Scientist: The target is an xre family transcriptional regulator from Leuconostoc: MTLKINEKIDEKLNRINKTWYWLSKKSGISLGTLYPIKSGARTQITFSTMEKIADALDVSLDEFRTKK

The starting nanobody, numbered sequentially along its chain, is: QVQLVESGGALVQPGGSLRLSCAASGFTVRTYAMRWYRQAPGKEREWVAAIYPSGGSTTYEDSVKGRFTISRDDARNTVYLQMNSLKPEDTAVYYCAAVNLRYRSSPYSAGGARHWGQGTQVTVSS

In silico complex, binder last:
């Protein structure tokens, strides 16, 4: 079973021992935007937001692609 | 009163196997992101594995992938870590953790929605 987008982000945070709160600070994305993503309430995320997340986590955007 | 109790830690030889258990009370493991961490003496606690709510997707730290398996028994409200092909570098105190992904953190919260067990010692030595 493939990871949902919030689970992929959570995995990357686990690997670096950081929190979603840290992600907000590092990426510049507000908690009001991030927490619906964290909870799974928002599953569609803009490319701009995903770029900021990927940059903060120091990973390629390809890490967040769904399997074809 | 949330509680996590780890068990199953032991002294084993390299190449051996162990199964750790994490019994939960005060919440339902199915609805939380359940994780295993480990901490060797003098080192930072590191993430090992996670199992996610409902669908049960699993993730692993690279050095344990293929050797460790996290699983969940919803009926017993318990999470397991099956550890095979154990190596001396796996020696650590292993902690179970529960994280509610719907919980909002704040700068003044000391981890917020994360709950920890007391840990169980795994020692891999000849």
């Amino acid at each position: 079973m493939t990871l949902k987008i919030n689970e992929k982000i959570d995995e990357k945070l686990n690997r670096i021992n950081k929190t979603w709160y840290w992600l907000s600070k590092k990426s510049g994305i507000s908690l009001g935007t991030l927490y619906p993503i964290k909870s799974g309430a928002r599953t569609q995320i803009t490319f701009s937001t995903m770029e900021k997340i990927a940059d903060a986590l120091d990973v390629s955007l390809d890490e967040f692609r769904t399997k074809k | 009163q949330v509680q996590l109790v780890e068990s199953g830690g032991a002294l084993v030889q390299p190449g051996g196997s162990l199964r750790l258990s994490c019994a939960a009370s005060g919440f339902t493991v199915r609805t939380y992101a359940m994780r295993w961490y480990r901490q060797a003496p003098g080192k930072e606690r590191e993430w090992v594995a996670a199992i996610y709510p409902s669908g049960g997707s699993t993730t692993y730290e690279d050095s344990v992938k293929g050797r460790f398996t996290i699983s969940r028994d919803d009926a017993r409200n318990t999470v397991y870590l099956q550890m095979n092909s154990l190596k001396p570098e796996d020696t650590a105190v292993y902690y179970c953790a529960a994280v509610n992904l719907r919980y909002r953190s704040s700068p003044y919260s000391a981890g917020g929605a994360r709950h920890w067990g007391q840990g169980t010692q795994v020692t891999v030595s000849s």

Colleague: All structures and binding effects here are computed predictions, not measurements.

Scientist: Is the P107T mutant predicted to retain less affinity than the starting design?

Colleague: Yes, it retains less. In the binder's CDR3, proline rests against target Y21, whereas threonine finds no lasting contact. The proline ring probably suits that aromatic surface, and it stays.

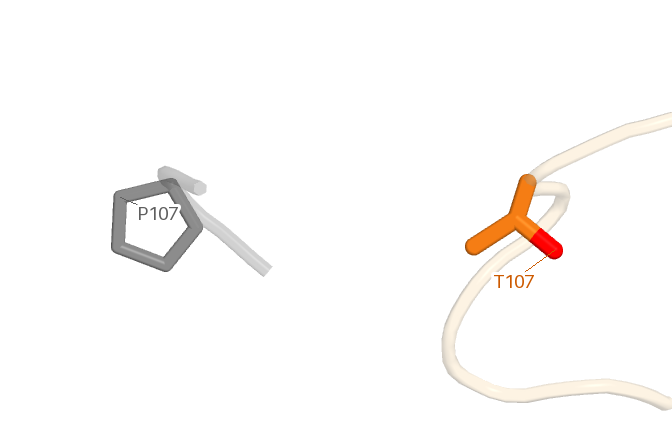
P107T, with the old side chain gray and the new orange; target residues, blue in other close-ups, are too distant to appear. In every panel, a dashed line is a polar contact in that particular model; a bond that most other predictions lack is treated as absent in the text.

Scientist: Is Y52R/R102K expected to bind more tightly than the running best?

Colleague: No, far less tightly. In CDR2, Y52 lies against target L3, E7 and D10 and hydrogen-bonds to D10, while CDR3's R102 meets target S39. The mutant cannot be placed reliably, and neither replacement can be singled out.

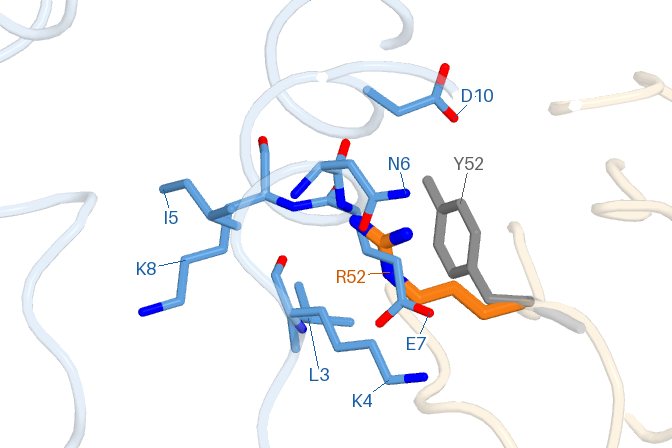
Y52R overlaid on the earlier pose, near target L3, E7 and D10.

Scientist: Characterise the predicted effect of L101F/S109G on binding.

Colleague: Favourable: binding improves, and both CDR3 replacements carry forward. Leucine contacts target K38, while the larger phenylalanine also reaches D10. G109 grazes target T19, where serine has no stable partner. Broader packing or a more flexible loop may outweigh losing binder R35's hydrogen bond to target N14 and Y52's packing against target L3.

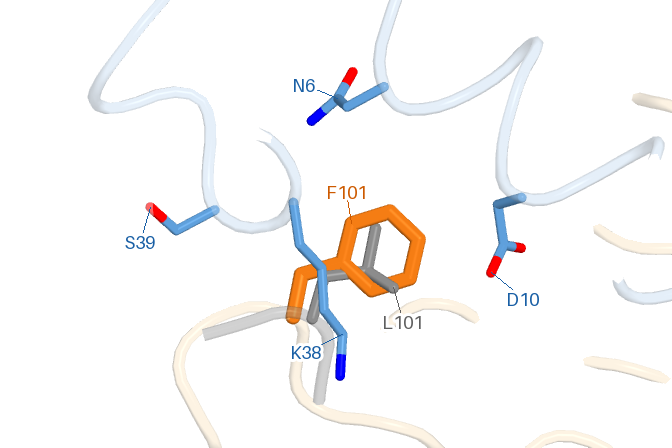
L101F beside target N6, D10, K38 and S39.

Scientist: Does F101L/G112A retain less predicted affinity?

Colleague: Yes, far less. Leucine keeps the packing against target D10 and K38 and adds a backbone hydrogen bond with S39, while CDR3 position 112 loses only a faint touch on target T19. These contacts don't explain so large a drop.

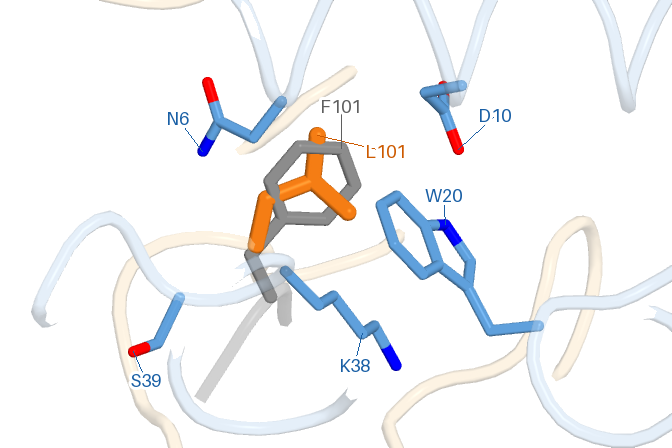
F101L near target D10, K38 and S39.

Scientist: Should Y52R/S105H bind more tightly?

Colleague: No, far less tightly in the prediction, with no dependable pose. In the running best, Y52 hydrogen-bonds to target D10, and CDR3's S105 nestles against target W20 and Y35, its backbone bonding to Y35. Either replacement could disturb that fit.

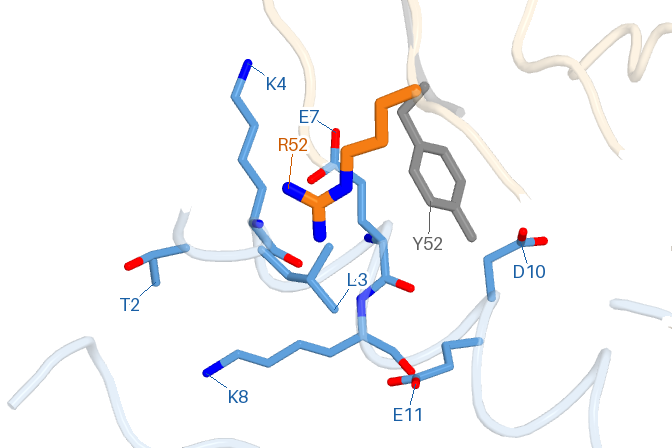
Y52R overlaid on the earlier pose, near target E7, D10 and E11.

Scientist: What is the computed effect of A113P?

Colleague: Unfavourable: binding suffers. Neither residue at this CDR3 position holds onto the target. Binder R35 regains its bond to target N14, but P107 leaves target Y21, so proline may reshape the loop.

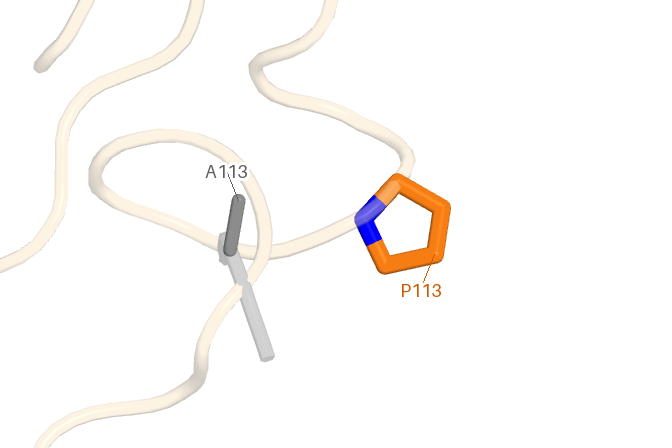
A113P, with no target residue near enough to draw.

Scientist: Is S106Q predicted to retain less affinity?

Colleague: Yes, less. This CDR3 serine brushes target T19 and Y21; glutamine brushes T19, Y35 and K38. Although hydrogen bonds appear elsewhere, neighbouring S105 loses its backbone bond to target Y35, perhaps displaced by the longer side chain.

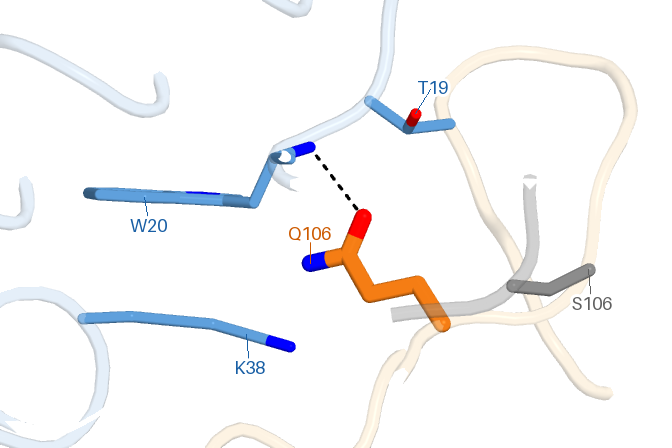
S106Q near target T19, W20 and K38.

Scientist: Is Y52D expected to bind more tightly?

Colleague: No, far less tightly, and no convincing pose emerges. This lone replacement shows that binder Y52 matters. Aspartate removes the ring lying against target E7 and D10 and probably repels both acids.

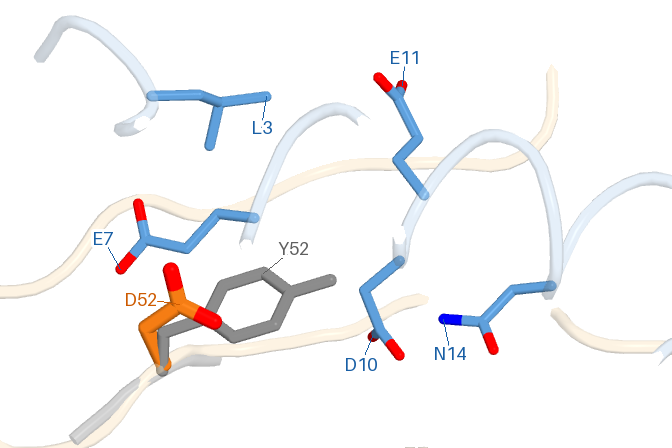
Y52D overlaid on the earlier pose, near target E7, D10 and E11.

Scientist: Characterise the modelled effect of S106V/G111N.

Colleague: Unfavourable: binding weakens. In CDR3, position 106 trades light contacts with target T19 and Y21 for one with N14, and position 111 stops skimming target N17, K18 and T19. The binder shifts, and R35 in CDR1 loses its salt bridge to target D10, a plausible cost.

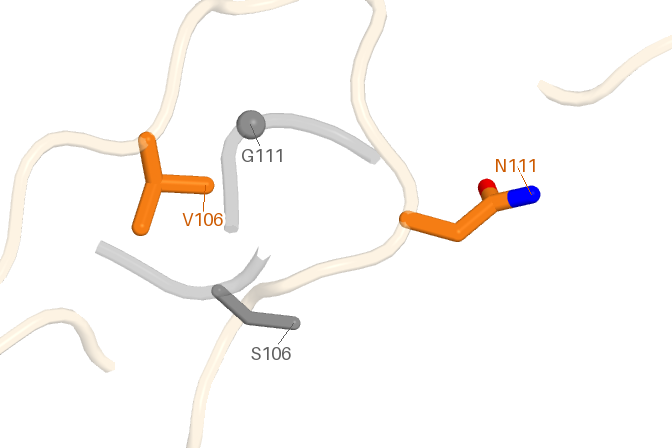
S106V/G111N, with no target residue close enough to show.

Scientist: Does S57Y/R102T retain less computed affinity?

Colleague: Yes, far less, without a reliable pose. Beforehand, CDR2's S57 only grazes target M1, T2, L3 and E7, and binder R102 grazes target S39. Tyrosine might crowd the target's N-terminus, but its effect cannot be separated from threonine's.

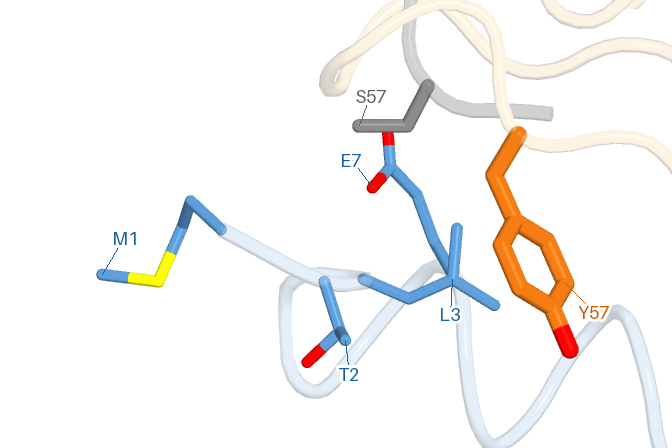
S57Y beside target M1, T2, L3 and E7.

Scientist: Is V99E predicted to bind more tightly?

Colleague: Yes, more tightly, and it joins the running best. The CDR3 valine has no steady partner, whereas glutamate packs against target K38 and forms a salt bridge with it. Binder R35 and S57 also gain hydrogen bonds to target N14 and E7, respectively. Together these apparently outweigh the like charge of nearby target D10 and the lost contacts of binder Y103 and R104.

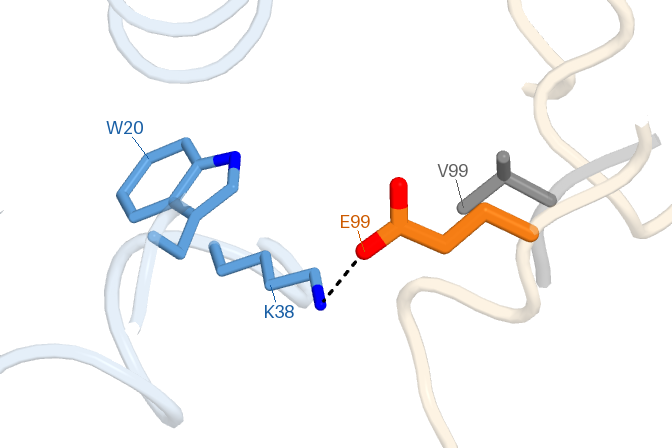
V99E beside target W20 and K38.

Scientist: How does A33V/A113P affect predicted binding?

Colleague: Favourably: binding improves, and both are kept. In CDR1, valine just reaches target D10, which alanine does not. Position 113 still has no steady contact, yet the backbones of binder G109 and A110 gain hydrogen bonds to target K38 and W20, respectively, and R104 returns to target Y35. CDR3 may be better seated, though R35's bond to target N14 goes. A113P alone hurts an earlier design, so valine may be responsible, or proline may behave differently in this background.

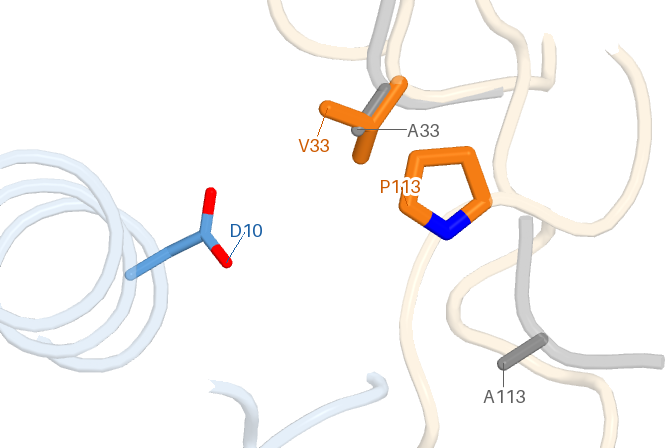
A33V/A113P, shown with target D10.

Scientist: Is Y52K/R104F expected to retain less affinity?

Colleague: Yes, far less, with no trustworthy placement. It removes both the tyrosine bonded to target D10 and the CDR3 arginine lying against target Y35 and P36. Positive charge at binder position 52 seems no substitute for the ring, though it is never tried alone.

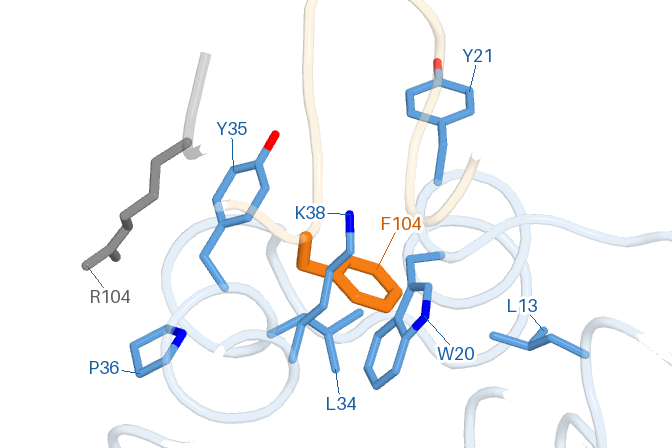
R104F overlaid on the earlier pose, near target Y35, P36 and K38.

Scientist: Does R35A/P107L bind more tightly in the prediction?

Colleague: No, far less tightly. Alanine gives up the salt bridge to target D10. Leucine meets target W20, Y35 and K38 instead of Y21, while binder G109 and A110 lose their newly gained backbone bonds. Both the missing charge and the rearranged loop could contribute.

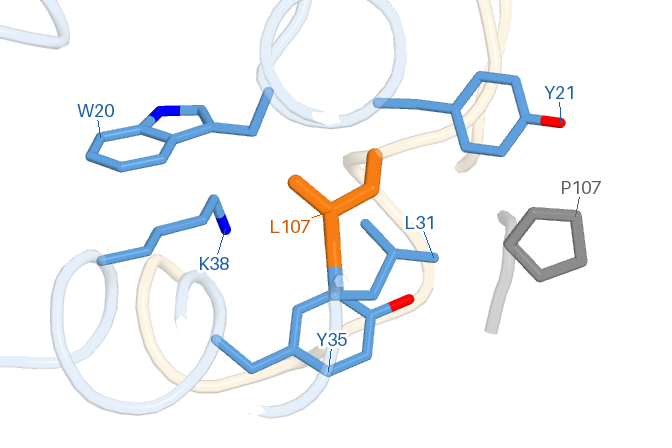
P107L among target W20, Y21, Y35 and K38.

Scientist: Characterise the computed effect of Y52N/S106F.

Colleague: Strongly unfavourable: binding suffers, and the pose is uncertain. Asparagine probably cannot reproduce tyrosine's packing against target E7 and D10. Phenylalanine may also be too bulky where serine now skims target L31 and Y35.

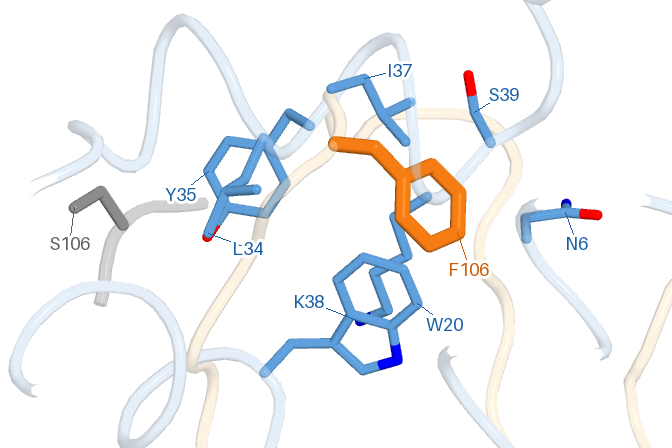
S106F overlaid on the earlier pose, near target W20, Y35 and K38.

Scientist: Does F101L/A110E retain less predicted affinity?

Colleague: Yes, far less. Leucine keeps target K38 but loses D10. Binder A110 fits against target W20, Y21 and Y35, hydrogen-bonding to each through its backbone, and glutamate keeps none of this. A larger, charged side chain probably fits that aromatic patch poorly, although F101L may share the blame.

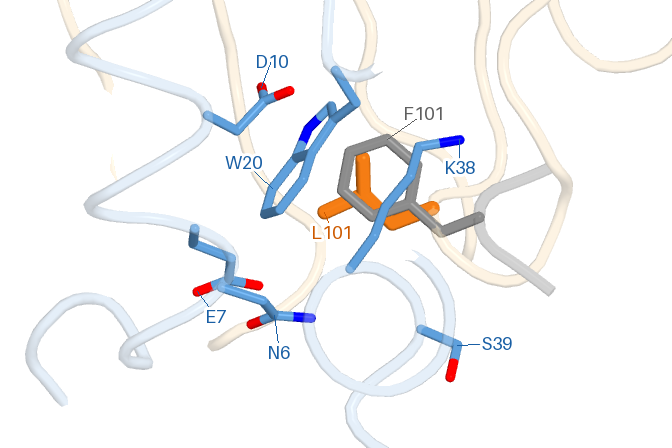
F101L near target D10, W20 and K38.

Scientist: Which design is best overall?

Colleague: The one carrying A33V/V99E/L101F/S109G/A113P, predicted to bind far better than the start, with a confidently modelled interface: QVQLVESGGALVQPGGSLRLSCAASGFTVRTYVMRWYRQAPGKEREWVAAIYPSGGSTTYEDSVKGRFTISRDDARNTVYLQMNSLKPEDTAVYYCAAENFRYRSSPYGAGGPRHWGQGTQVTVSS

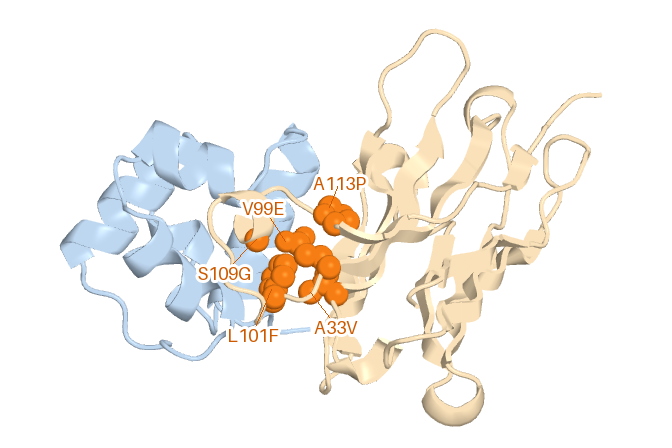
The final complex, with the target pale blue, the binder pale orange and side chains changed from the start as orange spheres.

Scientist: What does this target want from a binder?

Colleague: Along the target's acidic helix, the predictions favour tyrosine at binder position 52 against E7 and D10, and arginine at 35 to pair with D10. Framework residues W47, Y60 and D62 hold target R15, though they are never varied. Around target K38, the predictions favour glutamate at binder position 99 and probably phenylalanine at 101.

At the target's aromatic W20, Y21 and Y35, they favour a compact CDR3 surface, with proline at 107 and small residues at 105, 106 and 110 that seem to let the backbone approach and hydrogen-bond. They argue against replacing Y52 and, with less certainty because most such replacements come in pairs, against removing R35's charge or adding bulk to that stretch of the loop.